# A minibinder along the strand edge of a universal stress protein

One leucine, on a strand near the target's C terminus, sat in the middle of the site, with a binder helix and a binder strand both resting against it. The target was a universal stress protein from Burkholderiales, and the binder a 63-residue minibinder. Every structure and binding effect here was computed, not measured.

Target sequence: MYKKILVPTDGTPLSEDVFAAAIDLARAIPGCQILGLSVIVPIHFSPFDGMSPATVQEHEKHLDSHAQKYVGMLKAVADTAGVPCEVLVTKSPSPSSEIVRVAKDYGCDLIFMASHGRKGLNRLFLGSETQKVLAQSTVPVLVHK

Starting binder: SIEELIKEAKELLEIAIKKISIDSGVIVQMNNPEGQSVILKGYKDIKKNEIKLDEIRVEKKIQ

Here is the predicted structure of the unmutated complex.
Amino acid sequence: MYKKILVPTDGTPLSEDVFAAAIDLARAIPGCQILGLSVIVPIHFSPFDGMSPATVQEHEKHLDSHAQKYVGMLKAVADTAGVPCEVLVTKSPSPSSEIVRVAKDYGCDLIFMASHGRKGLNRLFLGSETQKVLAQSTVPVLVHK
Amino acid sequence: SIEELIKEAKELLEIAIKKISIDSGVIVQMNNPEGQSVILKGYKDIKKNEIKLDEIRVEKKIQ
């Protein structure tokens, strides 16, 4: 029986439905908790961007604030539903590798992800990060559409 | 064994479809230490109140 579900967000503004689905699953499993994860991809500063160091730092502050907001939304839904939930914001150039690392390091035994496929007509349409997680994961991965 | 892995994957798929309020499908991937991988795709047939499997894929990693 699963004890800790990793629920990653890839920094996209999705989707109360994904949070509700993860909560529904965790509530169905006795003693199950959720770890919410948002991975920030570091900004590569380039002289051609015309950006000052202060402007880059302010932009990164907005990315962090946005990531904190998303994991906070998951935490709030989980708290309301009575599901134990911790949240984590990390930085990595590879969200898929970070998701797999966090699952291992934090003792998650299931990864729950949303598909980014907007057209699921006649075959699986998975986002590239989801496909990379599926390729790398040593724990079960559940993908909902 | 691959049969055991398929059984475990089907059980997880069943829990997910029964407990998650979603209209689309669910995909489950599981691996075992022998390097075998099972990928299931399924959905709930609301008219029949049944779980339908669209796809079962079995893969092996060599070495």
């Amino acid at each position: 029986m699963y004890k800790k579900i990793l629920v990653p967000t890839d920094g996209t503004p999705l989707s109360e439905d994904v949070f509700a689905a993860a909560i529904d699953l965790a509530r169905a499993i006795p003693g199950c908790q959720i770890l919410g994860l948002s991975v920030i991809v570091p900004i590569h500063f380039s002289p051609f961007d015309g950006m000052s160091p202060a402007t880059v730092q302010e932009h990164e502050k907005h990315l962090d604030s946005h990531a904190q907001k998303y994991v906070g939304m998951l935490k709030a839904v989980a708290d309301t539903a009575g599901v134990p939930c911790e949240v984590l914001v990390t930085k990595s150039p590879s969200p898929s590798s970070e998701i797999v690392r966090v699952a291992k390091d934090y003792g998650c035994d299931l990864i729950f992800m949303a598909s980014h496929g907007r057209k699921g007509l006649n075959r699986l349409f998975l986002g590239s990060e989801t496909q990379k997680v599926l390729a790398q994961s040593t724990v079960p991965v559940l993908v909902h559409k | 064994s691959i049969e055991e892995l398929i059984k475990e994957a089907k059980e997880l798929l069943e829990i997910a479809i029964k407990k998650i309020s979603i209209d689309s499908g669910v995909i489950v991937q599981m691996n075992n230490p022998e390097g075998q991988s099972v990928i299931l795709k399924g959905y709930k047939d609301i008219k029949k109140n049944e779980i339908k499997l669209d796809e079962i894929r079995v893969e092996k990693k060599i070495q």

That leucine, L142, met the binder's L12, A16, V26 and V28. The binder's first strand paired with the target's V141 and V143 through backbone hydrogen bonds, and the preceding loop ran past the target's F112, H144 and K145. At each step, a script made replacements in the current lead, the best design up to that point.

## 1. S21E and G25R

In simulations, the S21E, G25R variant was predicted to bind less favorably than the starting design. In the binder's loop, E21 lost the serine's faint touch on target D24. R25 kept the backbone bond to target K145, lay against N122, R123 and L124, and hydrogen-bonded to the N122 backbone, while binder V28 left target L142. Arginine may be unwelcome beside the target's positive R123 and K145, but neither replacement was tested alone.

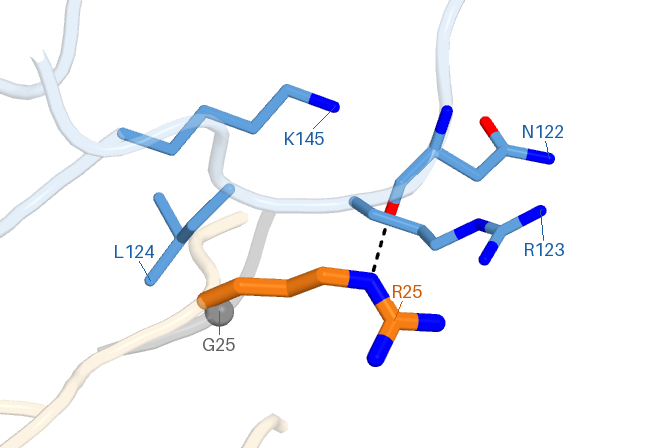
G25R, with the old residue in gray, the new in orange, and target N122, R123, L124 and K145 in blue. These views use one predicted model apiece and draw its polar contacts as dashes; the description keeps to bonds found in a majority of the models.

## 2. K19N and S24V

With K19N and S24V, predicted binding was on par with the current lead. Asparagine in the first helix rested on target A28, as lysine had. In the loop, valine traded the serine's hydrogen bond and contact with target K145 for packing against H144, perhaps an even exchange. Neither was kept.

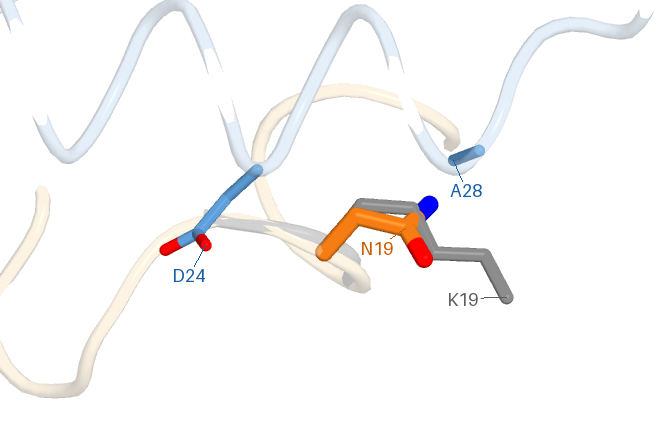
K19N beside target D24 and A28.

## 3. I27L

With I27L, computed binding improved, and the variant became the current lead. This strand residue kept its backbone bond and packing with target V143, and now reached L134 too. Farther along, binder N31 gained contact with target T138 and a hydrogen bond to the V139 backbone. Leucine branches farther from the backbone than isoleucine, which probably let it span both hydrophobic residues.

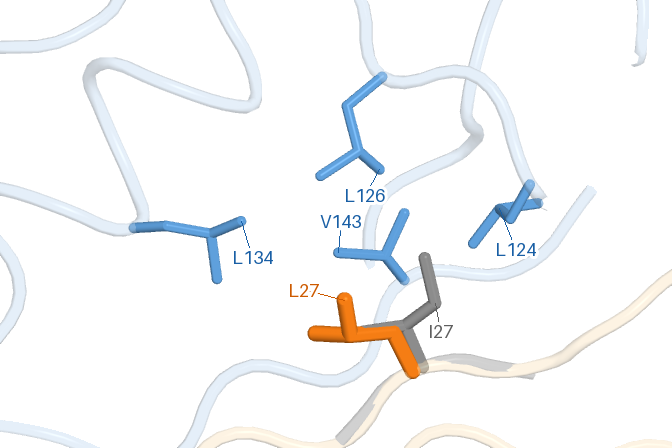
I27L among target L124, L126, L134 and V143.

## 4. L12Q and Q29R

Under L12Q and Q29R, the modelled interaction suffered badly. In the lead, helix residue L12 lay against target Y2, L110 and L142, while strand residue Q29 packed against target L134 and hydrogen-bonded to its backbone. The variant could not be placed reliably, so there were no new contacts to read, and either replacement could have been responsible.

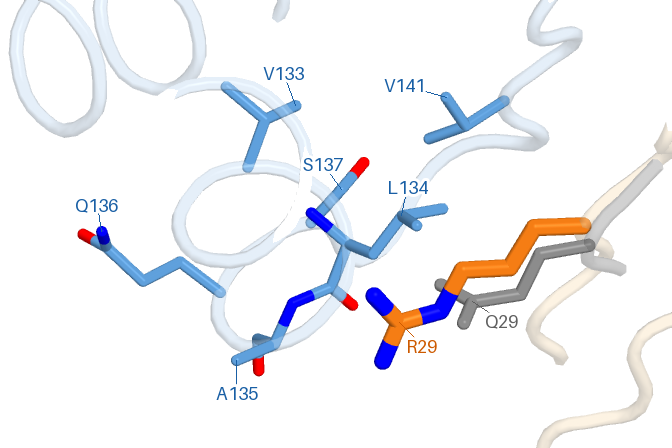
Q29R, laid onto the earlier design's pose, with target V133, L134, A135, Q136, S137 and V141.

## 5. L12I

The L12I variant was predicted to bind less favorably than the current lead. Isoleucine kept target Y2 and picked up P140, but lost L110 and L142. Binder N31 also shifted from target T138 and V139 to the L134 backbone. Since leucine and isoleucine are similarly hydrophobic, this patch seemed sensitive to shape.

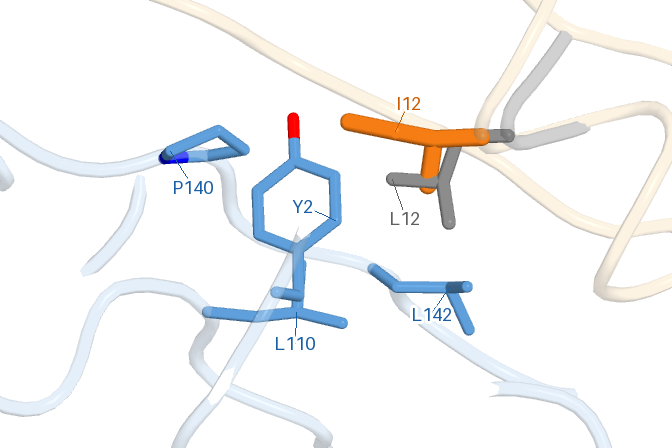
L12I with target Y2, L110, P140 and L142.

## 6. A16L, I20A and Q29N

A16L, I20A and Q29N gave a binder expected to be far looser. Previously, helix residue A16 had touched target L142, loop residue I20 had covered target A21, F112 and H144, and Q29 had held target L134. No trustworthy pose emerged. Crowding at 16, lost packing at 20 and shorter reach at 29 were all plausible causes.

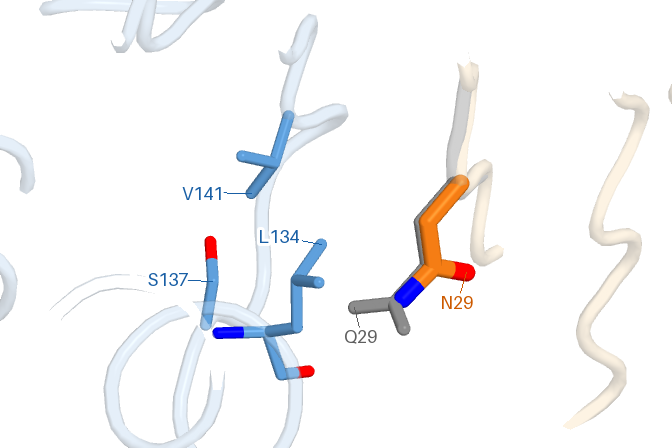
Q29N near target L134, S137 and V141.

## 7. I22S and G25E

With I22S and G25E, computed binding was essentially unaffected, and the lead stood. Serine gave up the loop's contact with target H144. Glutamate kept the backbone bond to target K145, packed against R123 and L124, and bonded to the L124 backbone. Elsewhere, binder A16 left target L142 and binder L27 left target L134, so gains and losses may have cancelled.

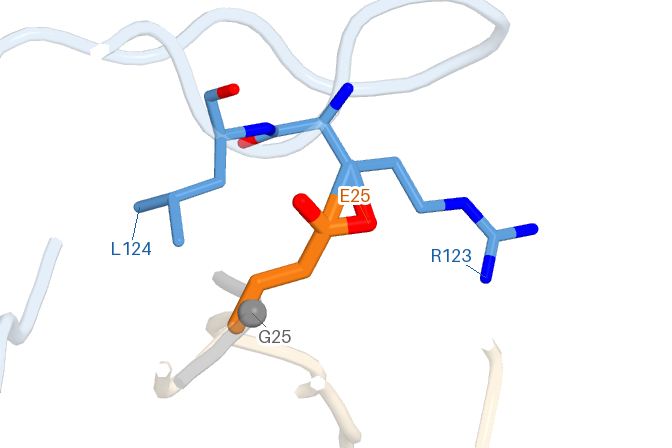
G25E beside target R123 and L124.

## 8. I22S

With I22S alone, the modelled interaction was about the same, and the replacement was not kept. The contact with target H144 went again, and binder I20 slipped off target F112. Isoleucine at 22 therefore looked dispensable in this lead, and G25E had apparently added little in the previous step.

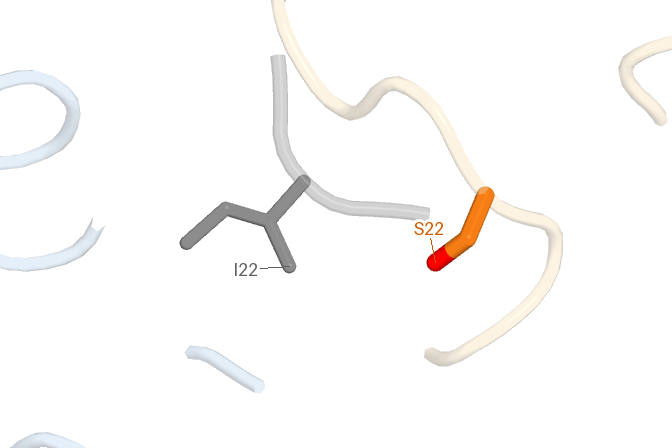
I22S, with the old binder laid onto the new pose and no target residue close enough to draw.

## 9. S24P and V26L

The S24P, V26L variant was predicted to bind about as favorably as the current lead, which stayed in place. Proline lost the loop serine's hold on target K145, while leucine on the strand reached target H144 as well as L142. Binder S21 gained a backbone hydrogen bond to target D24, but binder L12, A16 and V28 all came off L142. The packing seemed to have been rearranged without net benefit.

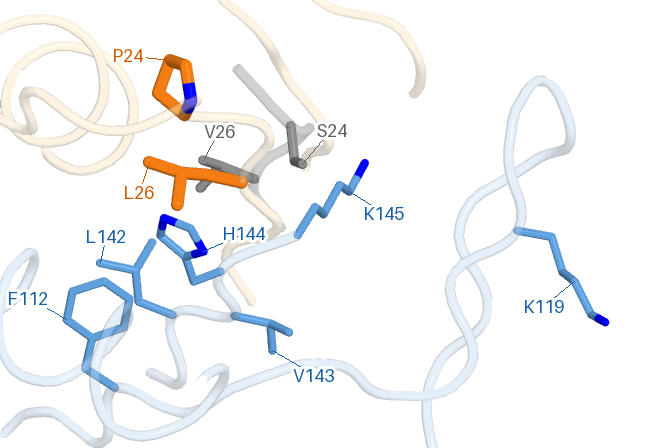
V26L and S24P with target F112, K119, L142, V143, H144 and K145.

## 10. L12R

L12R was predicted to make the binder far looser. The leucine had sat against target Y2, L110 and L142, and the arginine variant found no dependable pose. This single replacement isolated position 12, where a long, charged side chain presumably could not settle into a hydrophobic patch.

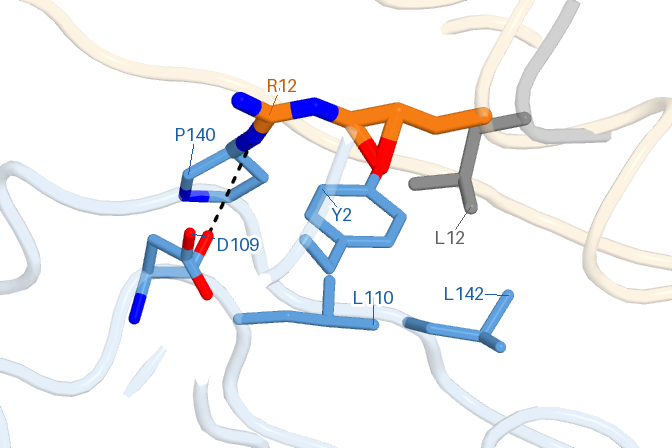
L12R with target Y2, D109, L110, P140 and L142.

## 11. L27K, V28L and Q29M

With L27K, V28L and Q29M, computed binding suffered. The strand kept its backbone pairing, and L28 still touched target L142. However, K27 no longer packed against target L134 and V143, and M29, though still against L134, lacked the amide that had bonded to its backbone. Binder N31 lost target T138 and V139, and a new hydrogen bond from binder E8 to target Y2 evidently did not compensate.

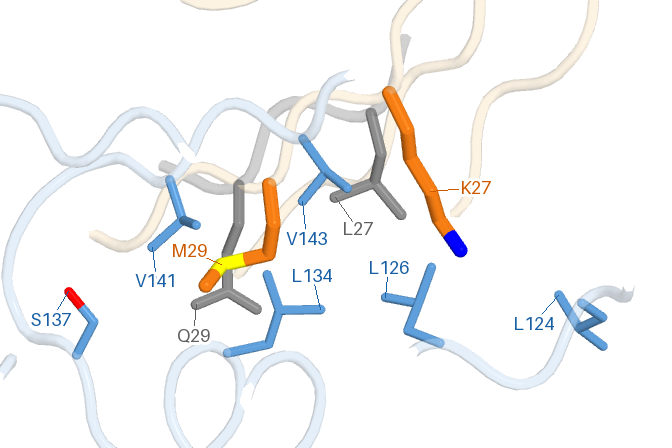
L27K and Q29M with target L124, L126, L134, S137, V141 and V143.

## 12. I20T and G25E

With I20T and G25E, the modelled interaction benefited, and both entered the current lead. Where isoleucine had covered target A21, F112 and H144, threonine lay against target D24 and L25. Binder I22 took over A21 and F112, and binder S21 bonded to D24. E25 packed against target L124 and bonded to its backbone, though the backbone bond to K145 went, as did binder A16's contact with target L142. As G25E had looked neutral earlier, the repacked loop may have mattered, but I20T was never tested alone.

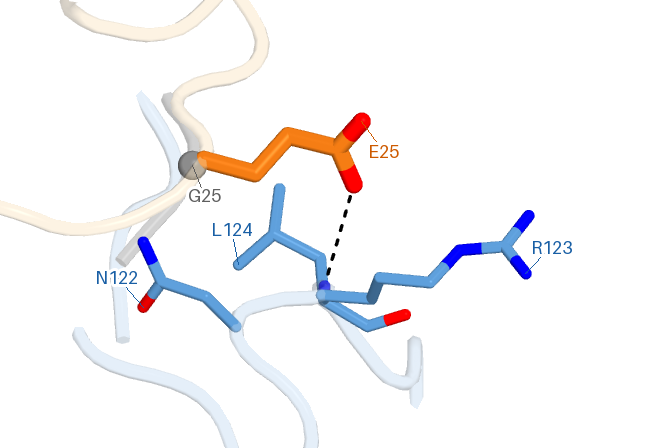
G25E with target N122, R123 and L124.

## 13. L12K, I15V and E25Q

In simulations, the L12K, I15V, E25Q variant was predicted to bind far less favorably. It had no reliable pose to compare with the lead, where helix residue I15 only grazed target L25 and A28, and E25 held target L124. Given the L12R result, a charge facing target Y2, L110 and L142 was the likeliest cause.

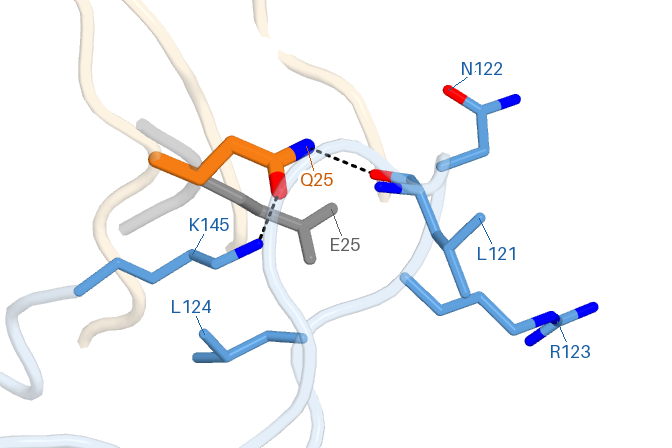
E25Q with target L121, N122, R123, L124 and K145.

## 14. L27T

L27T gave a binder expected to be looser than the current lead. Threonine kept the backbone bond to target V143 but lost the packing against it and L134, probably being too short and polar. Binder N31 lost target T138 and V139, and binder E25 exchanged its packing against target L124 for a salt bridge with K145.

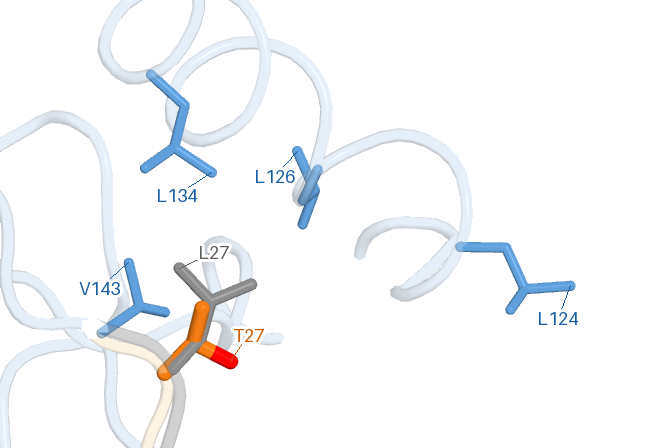
L27T among target L124, L126, L134 and V143.

## 15. S24L, E25Q and Q29E

With S24L, E25Q and Q29E, computed binding suffered heavily. L24 lost the serine's contact with target K145, whereas Q25 bonded to the backbones of target N122, L124 and K145. E29 kept its packing and strand pairing but lost the hydrogen bond to target L134, plausibly because a carboxylate cannot donate to a backbone carbonyl. The contacts alone did not explain so large a drop.

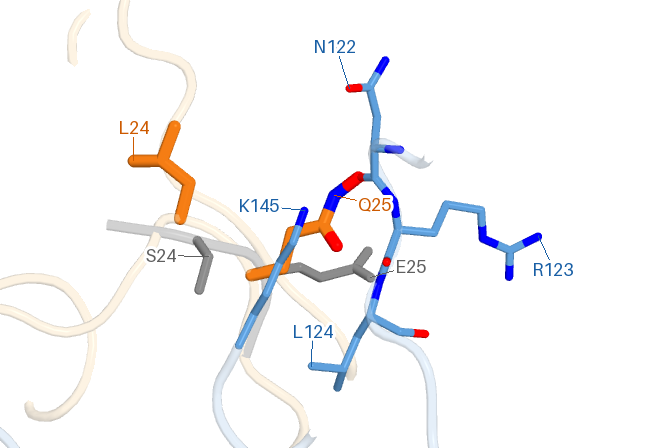
E25Q and S24L with target N122, R123, L124 and K145.

## 16. E8R, N31E and S37I

With E8R, N31E and S37I, the predicted interaction benefited, and all three were kept. Neither position 8 in the helix nor 37 in the second strand touched the target steadily, before or after. N31 had bonded to the backbones of target S137 and V139 and packed against T138, whereas E31 merely brushed S137 and T138. Binder K61 also lost its bond to S137. These contacts did not account for the gain.

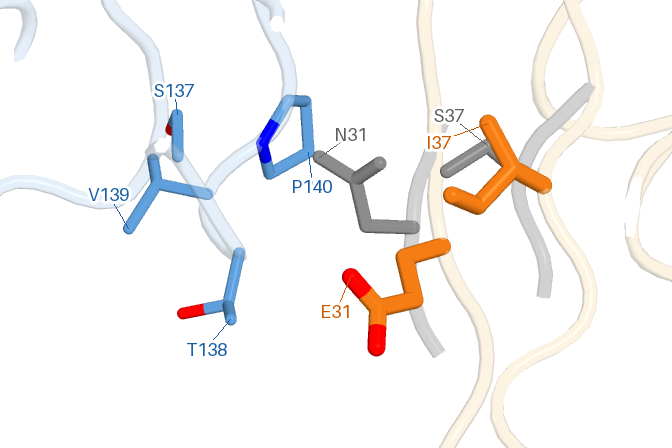
N31E and S37I with target S137, T138, V139 and P140.

## What this target wants

The best design carried E8R, I20T, G25E, I27L, N31E and S37I, and was predicted to bind far better than the start, with a confidently modelled interface.

Final binder: SIEELIKRAKELLEIAIKKTSIDSEVLVQMENPEGQIVILKGYKDIKKNEIKLDEIRVEKKIQ

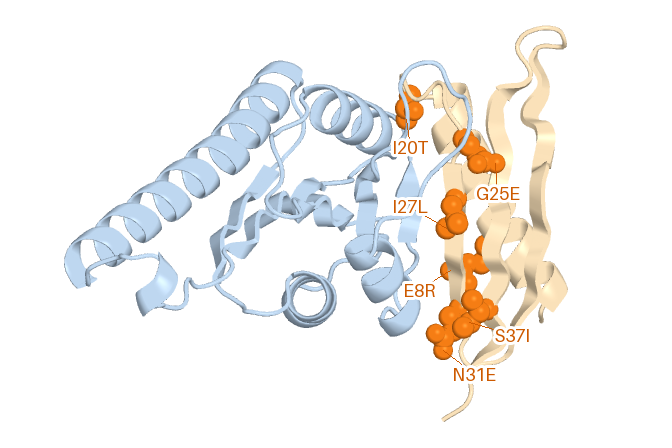
The final complex, with the target in pale blue, the binder in pale orange, and side chains that differ from the start as orange spheres.

The predictions favor a binder strand paired with target V141 and V143, supported by two leucines: L12 against target Y2, L110 and L142, and L27 across target L134 and V143. They also favor keeping Q29, whose amide bonded to the L134 backbone, although it was only ever replaced alongside other residues. In the loop, they favor T20 together with E25, an arrangement that put I22 against target A21 and F112. Positions 19, 24 and 26 tolerated some change, and R8, E31 and I37 helped as a group for unclear reasons.

The predictions argue against charged or polar side chains at 12 and 27, and even isoleucine did less well than leucine at both.